Substitutions in a minibinder against a bacterial TIGR02436 family protein

Target, the TIGR02436 family protein: MGNYELQIDYTLQIDKMKPDNVIVDKSKAFALKVIALYKKLCDKNREFVMSKQLLKSGTSIGANIKEAQQGQSKADFYAKLYISLKEASETEYWLELLHESGYIGEEEFSAIYQDCQEIIKILVAITKHRNNW

Starting binder: MSFNFNDEIIEDVADIFADFREDVAGSEPEIAEQVADLTKRLREGPAESFNEFLRLILKSDLYRRR

Modelled complex:
Amino acid sequence: MGNYELQIDYTLQIDKMKPDNVIVDKSKAFALKVIALYKKLCDKNREFVMSKQLLKSGTSIGANIKEAQQGQSKADFYAKLYISLKEASETEYWLELLHESGYIGEEEFSAIYQDCQEIIKILVAITKHRNNW
Amino acid sequence: MSFNFNDEIIEDVADIFADFREDVAGSEPEIAEQVADLTKRLREGPAESFNEFLRLILKSDLYRRR
Repeated sequence: MGNYELQIDYTLQIDKMKPDNVIVDKSKAFALKVIALYKKLCDKNREFVMSKQLLKSGTSIGANIKEAQQGQSKADFYAKLYISLKEASETEYWLELLHESGYIGEEEFSAIYQDCQEIIKILVAITKHRNNW
Repeated sequence: MSFNFNDEIIEDVADIFADFREDVAGSEPEIAEQVADLTKRLREGPAESFNEFLRLILKSDLYRRR
């Protein structure tokens, strides 16, 4: 009846949302993939320069999203997300260079590149029509 | 927006929803309708509505990149 049906509806919705935050989860999962790629580039390719830049920018995306989560004002919130967008754009560039210079193959590139582009897509939609930060 | 949803942020989120709805209304009217539904429920469940909005962004072709 009402209590049972109401309890199920709210519990299922709350449980689905409680551990999840789409952009937080995506950016963390992406950061872990960047770390794995960094280790491979160092270990197997002996590439230490571009891979370090990729590591820095690729993990900063999620770090700035976490800082926006702590934001005290609207301006601070959008400023942090805009920094994340800049970091995601830089990460996109390093992935393109690593692929076009032959350090990562098409399959590996396509998967992580798509993840990066999804994060960019979300950040653009949130920040696109907002005032200068 | 699941971060800290005060009234000022909720109004901003509603504006973000409206902007995206306008951007997709011509090409993806079904997605635009779903965003409108999320807007109606925003104050009741801001975190849930915002997360569903992000899923709609990902589903949309509007900002598709290769």

Every structure here, and every gain, loss or neutral effect, is a computed estimate rather than a measurement.

Candidate 1. The starting binder is the first reference. Its last residue, Arg66, makes a backbone hydrogen bond to target Gln117. How would Arg66 to His change the interaction? Prediction: It likely wouldn't change it. His66 has no lasting target contact, which suggests the bond is dispensable. The reference stays.

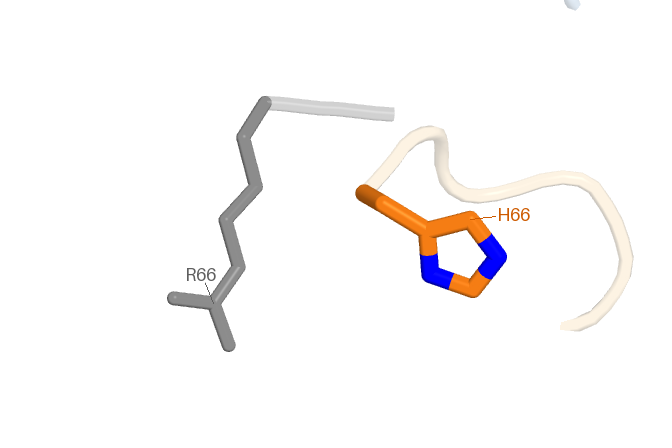
Arg66 to His, with the old binder overlaid on the new pose; old side chains are gray, new ones orange and target residues blue, though none is near enough to appear here. The close-ups each come from a single predicted structure, whose polar contacts are dashed; the description keeps to bonds found in a majority of the models.

Candidate 2. Binder Glu8, in helix 1, rests against target Lys74. Leu58, in helix 3, contacts target Lys26, Glu118 and Ile122, and its backbone hydrogen-bonds to Lys121. How do Glu8 to Asp and Leu58 to Tyr alter recognition? Prediction: Recognition worsens. No reliable binding arrangement emerges; tyrosine may fit the leucine's site poorly, but either substitution could be responsible.

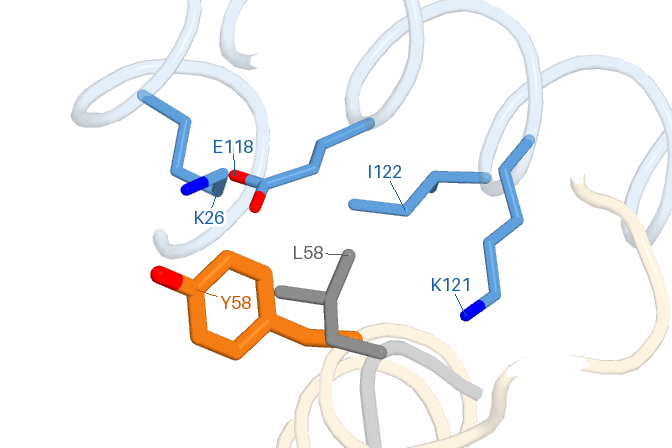
Leu58 to Tyr, with target Lys26, Glu118, Lys121 and Ile122.

Candidate 3. At the same two sites, are Glu8 to Ile and Leu58 to His enhancing, neutral or detrimental for affinity? Prediction: Detrimental. The binder's placement is uncertain. A polar ring may replace leucine poorly, and removing the acid beside target Lys74 may also cost something.

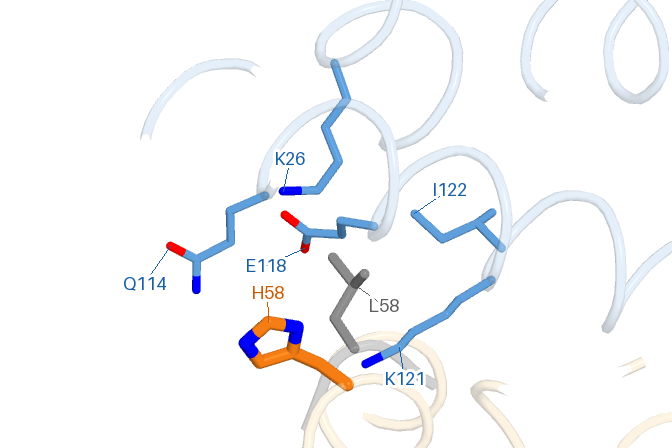
Leu58 to His, with target Lys26, Gln114, Glu118, Lys121 and Ile122.

Candidate 4. Arg65, in the binder's tail, forms a salt bridge with target Glu92 and lies against Gln117 and Ile120. What does Arg65 to Asn do to recognition? Prediction: Recognition looks essentially the same. The binder shifts and Asn65 holds no steady contact, so the tail's end seems to contribute little. The reference is unchanged.

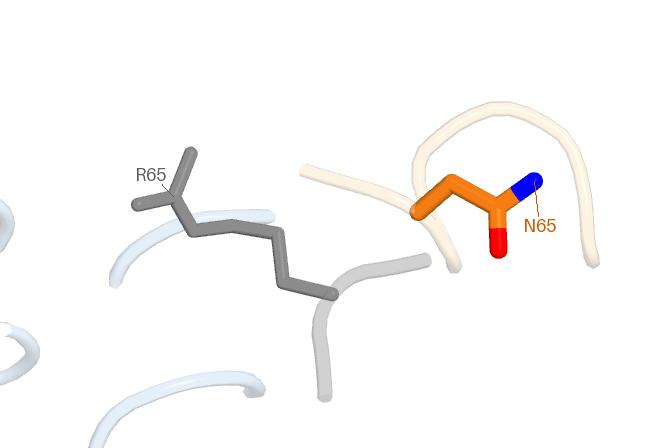
Arg65 to Asn, with the old binder overlaid on the new pose.

Candidate 5. Binder Ile57, in helix 3, sits against target Lys121, Ile122 and Ala125, with a backbone hydrogen bond to Lys121; Arg66 bonds to target Gln117. How would Ile57 to Trp with Arg66 to Gly change the interaction? Prediction: It would weaken it greatly. The complex cannot be modelled with confidence. Since position 66 tolerates histidine, crowding by tryptophan is the likelier cause.

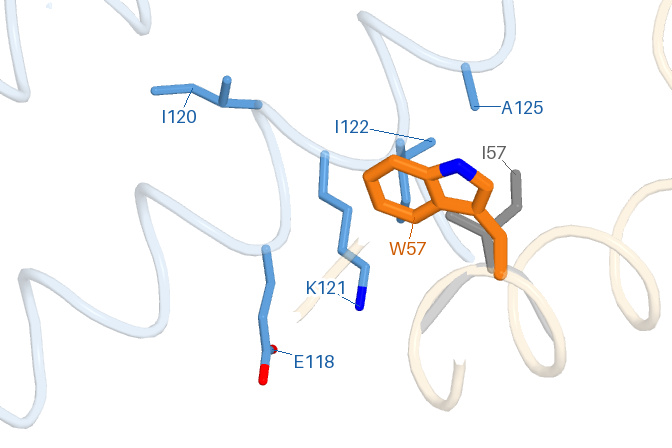
Ile57 to Trp, overlaid on the reference pose, near target Lys121, Ile122 and Ala125.

Candidate 6. Binder Ile16, in helix 1, contacts target Tyr78, Ile126 and Arg130. How does Ile16 to Val, together with Ile57 to Gln beside target Ile122, alter recognition? Prediction: Recognition worsens sharply. The new contacts are uncertain, but shortening one hydrophobic side chain and making another polar plausibly loosens packing on both helices.

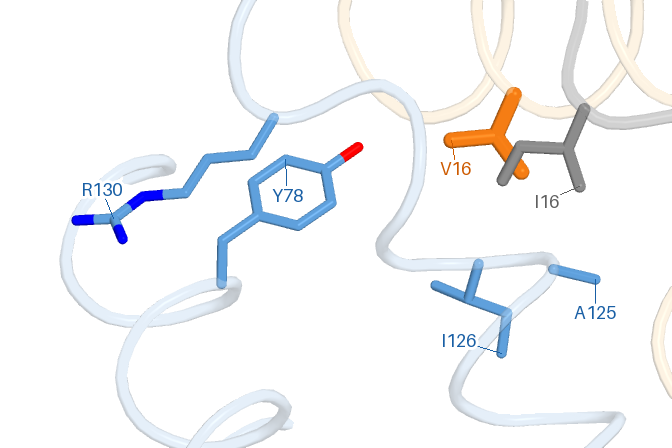
Ile16 to Val, with target Tyr78, Ala125, Ile126 and Arg130.

Candidate 7. Binder Ile57 and Leu58 both touch target Ile122. Are Ile57 to Ala and Leu58 to Met enhancing, neutral or detrimental? Prediction: Detrimental. No dependable pose results. Both replacements are nonpolar, so size and shape probably matter as well as hydrophobicity.

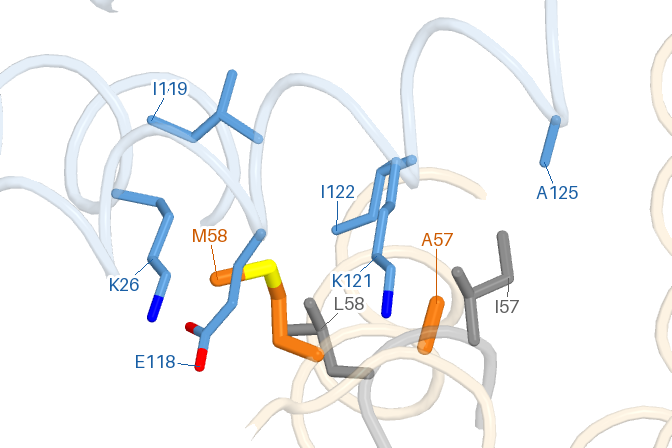
Ile57 to Ala and Leu58 to Met, near target Lys26, Glu118, Lys121, Ile122 and Ala125.

Candidate 8. Ser2, in the binder's opening loop, hydrogen-bonds to target Asn21, while Ala47 in helix 3 has no regular contact. How do Ser2 to Thr and Ala47 to Glu affect recognition? Prediction: It looks about the same. Thr2 only grazes target Asn21 and Gln69, and Glu47 finds no partner, so the serine's bond seems minor. Neither is kept.

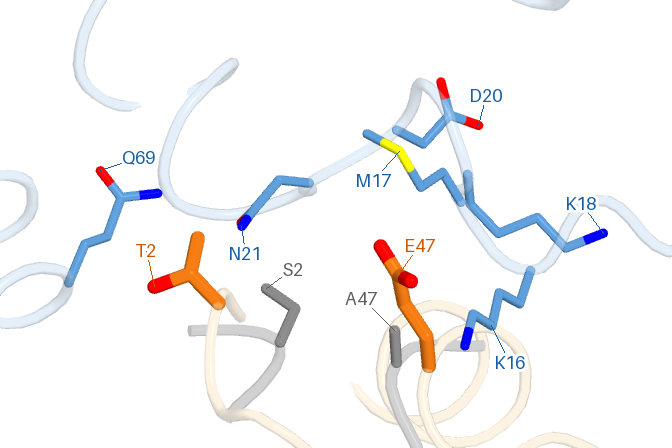
Ser2 to Thr and Ala47 to Glu, with target residues including Lys16, Asn21 and Gln69.

Candidate 9. Binder Ile9, in helix 1, just brushes target Lys74, and Tyr63 in the tail lies across target Lys121, Ala125 and Lys128. How would Ile9 to Glu with Tyr63 to Ile change the interaction? Prediction: It would weaken it. The pose is unresolved; losing the broad ring or putting a charge at a nonpolar position could each explain this.

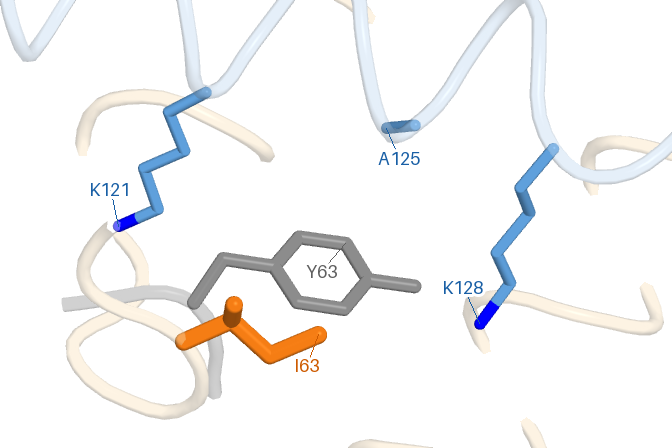
Tyr63 to Ile, with target Lys121, Ala125 and Lys128.

Candidate 10. Binder Asp12, in helix 1, forms a salt bridge with target Lys74 and a hydrogen bond with Tyr78; Glu48 in helix 3 has no stable contact. How do Asp12 to Asn and Glu48 to Leu alter recognition? Prediction: Recognition worsens. No trustworthy pose appears, but a neutral amide cannot keep the salt bridge, a plausible cause.

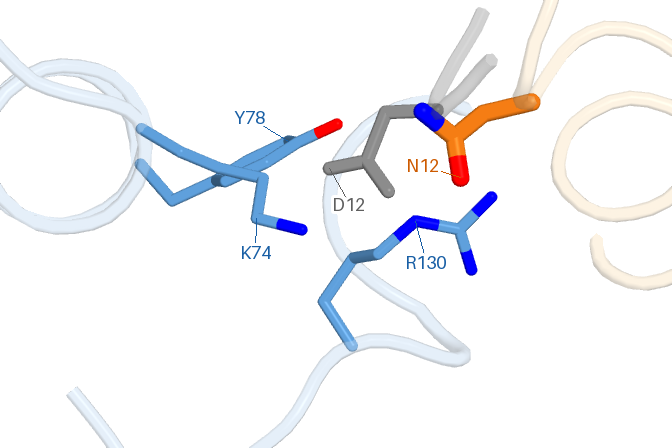
Asp12 to Asn, overlaid on the reference pose, with target Lys74, Tyr78 and Arg130.

Candidate 11. Phe3, in the binder's opening loop, leans on target Gln69 and Phe77, while Glu48 lacks a partner. Are Phe3 to Trp and Glu48 to Tyr enhancing, neutral or detrimental? Prediction: Strongly enhancing, and this becomes the reference. Trp3 keeps those contacts, reaches target Ile23 and Ala68, and hydrogen-bonds to Asn21. Binder Met1 and Asn6 gain hydrogen bonds, though Asp12 loses its bond to target Tyr78. Tyr48 has no steady contact here, so the larger indole with its NH donor probably explains more, although neither substitution is tested alone.

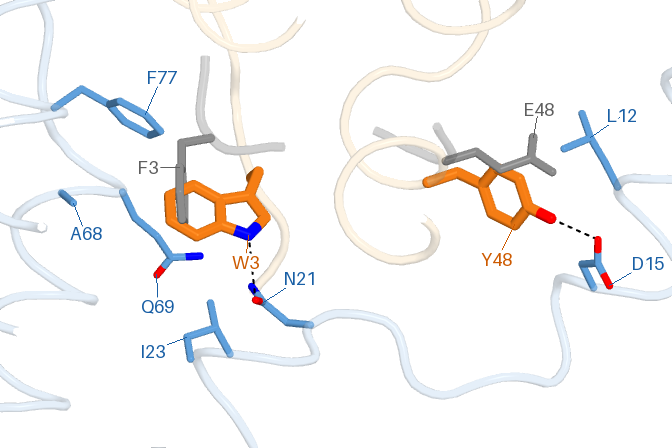
Phe3 to Trp and Glu48 to Tyr, with target residues including Asn21, Ile23, Ala68, Gln69 and Phe77.

Candidate 12. Binder Ile57 still meets target Lys121, Ile122 and Ala125, and Leu62 in the tail skims Lys121. What do Ile57 to Val and Leu62 to Val do to recognition? Prediction: Recognition improves, and both carry forward. Val57 gives up Ile122 but keeps its other contacts, Val62 remains marginal, and binder Asp12 regains its bond to target Tyr78. The local contacts do not clearly explain the gain.

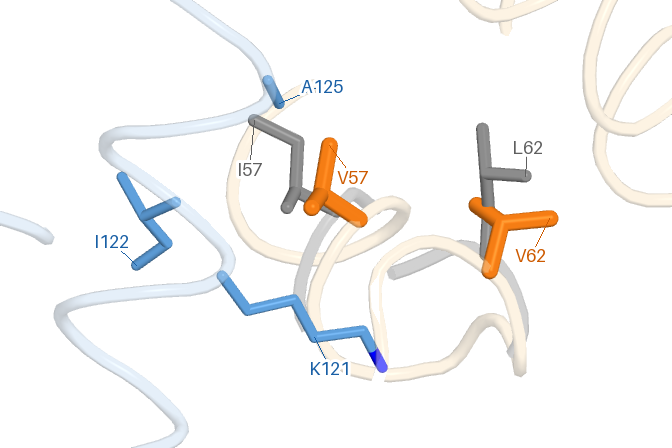
Ile57 to Val and Leu62 to Val, with target Lys121, Ile122 and Ala125.

Candidate 13. Binder Asp19, in helix 1, touches target His129 and forms a salt bridge with Arg130; Arg64 in the tail has no settled contact. How would Asp19 to Thr with Arg64 to Asp change the interaction? Prediction: It would strengthen it, giving a new reference. Thr19 loses the bridge but stays on His129, joined by binder Asp15 and Ile16. Asp64 forms a salt bridge with target Lys121, so reversing the charge near that lysine may outweigh the loss.

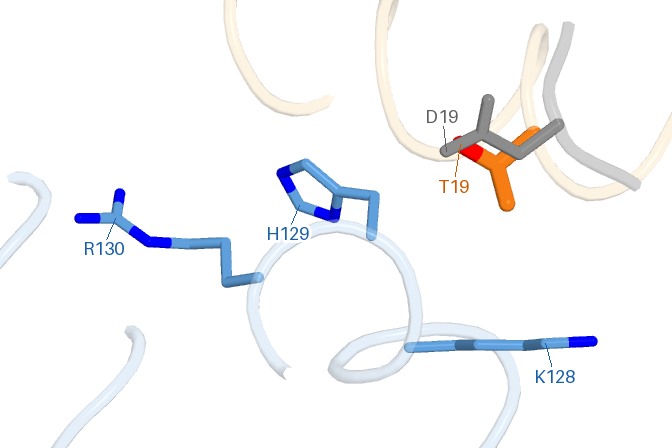
Asp19 to Thr, with target Lys128, His129 and Arg130.

Candidate 14. Binder Ile9 now contacts target Ser73 and Phe77. How does Ile9 to Met alter recognition? Prediction: Recognition improves, and Met9 joins the reference. It lies against target Lys74 and Phe77, and binder Glu8 gains a salt bridge to Lys74, although binder Phe5 leaves Phe77. The longer, flexible side chain probably follows this surface better than a branched one.

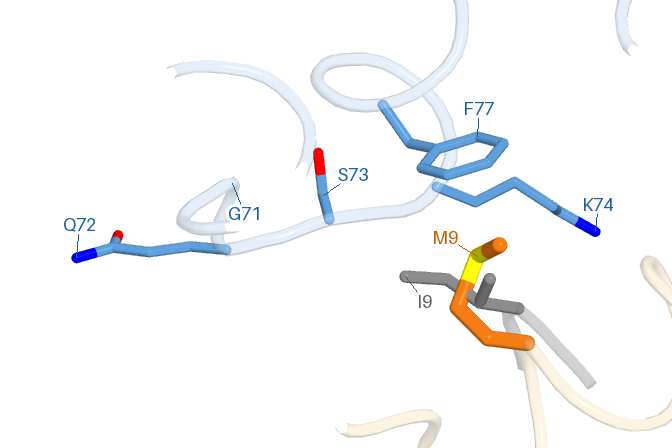
Ile9 to Met, with target residues including Ser73, Lys74 and Phe77.

Candidate 15. Binder Ser2 now lightly touches target Pro19, Asn21 and Gln69, while Ile16 sits against target Tyr78, Ile126 and His129. Are Ser2 to Leu and Ile16 to Tyr enhancing, neutral or detrimental? Prediction: Strongly detrimental. Leu2 reaches target Phe77 and Tyr16 hydrogen-bonds to Tyr78, but binder Trp3 loses its bond to Asn21, and binder positions 12, 16 and 19 lose interactions with His129. The larger side chains may displace more useful contacts.

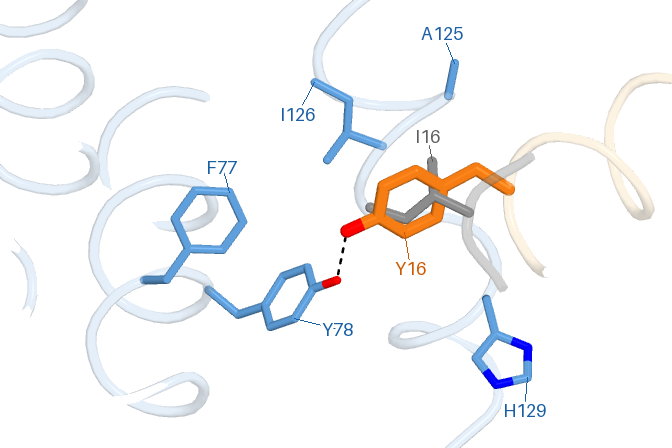
Ile16 to Tyr, with target Phe77, Tyr78, Ala125, Ile126 and His129.

Candidate 16. Binder Gly45, in a loop, has no persistent contact. Asn51, in helix 3, rests on target Val22 and hydrogen-bonds to the backbone of Asp20 and Val22. How do Gly45 to Leu and Asn51 to Asp affect recognition? Prediction: Recognition suffers badly, and no convincing pose remains. Aspartate lacks the amide's hydrogen-bond donor and may repel target Asp20; replacing glycine could also strain the loop.

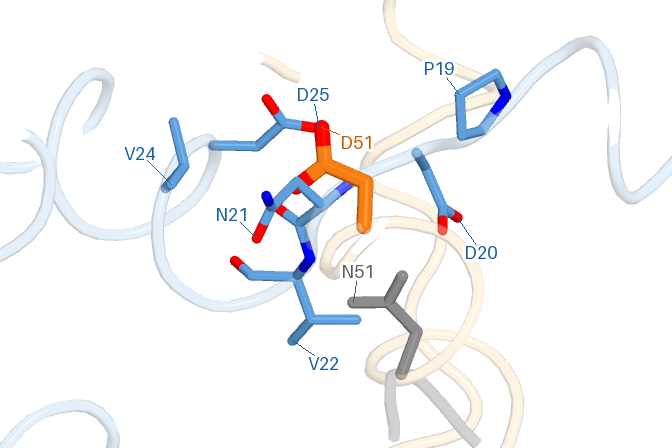
Asn51 to Asp, overlaid on the reference pose, near target Asp20, Asn21 and Val22.

Candidate 14 is the best overall, predicted to bind far better than the start. It carries Trp3, Met9, Thr19, Tyr48, Val57, Val62 and Asp64.

Final binder: MSWNFNDEMIEDVADIFATFREDVAGSEPEIAEQVADLTKRLREGPAYSFNEFLRLVLKSDVYDRR

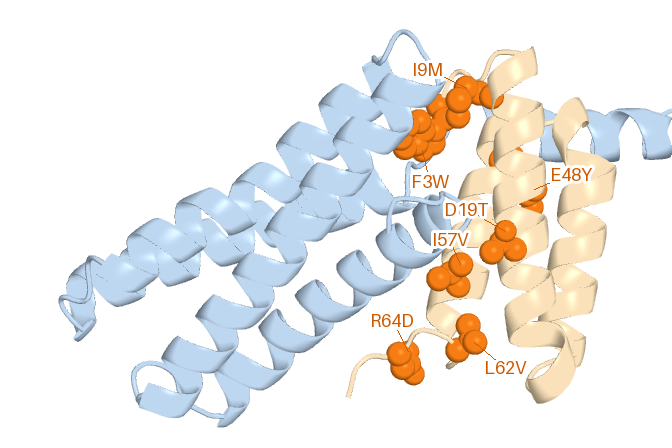
The final complex, with the target pale blue, the binder pale orange and side chains that differ from the start as orange spheres.

In the binder's opening loop and helix 1, the predictions favor tryptophan at 3 to span target Asn21, Gln69 and Phe77, a flexible nonpolar methionine at 9, and acids at 8 and 12 facing target Lys74. Isoleucine at 16 suits target Tyr78, Ile126 and His129. Along helix 3, they favor an amide at 51 for the target backbone, leucines at 54 and 58 against target Ile122, and a compact, branched valine at 57. In the tail, they favor an aromatic ring at 63 and an acid at 64 beside target Lys121, while 65 and 66 appear tolerant.

The predictions disfavor designs with tryptophan, glutamine or alanine at binder position 57, replacements for Ile16 or Leu58, a neutral residue at 12, or an acid at 9 or 51. Each of these cautions comes from paired substitutions, so the blame on any single position remains an inference.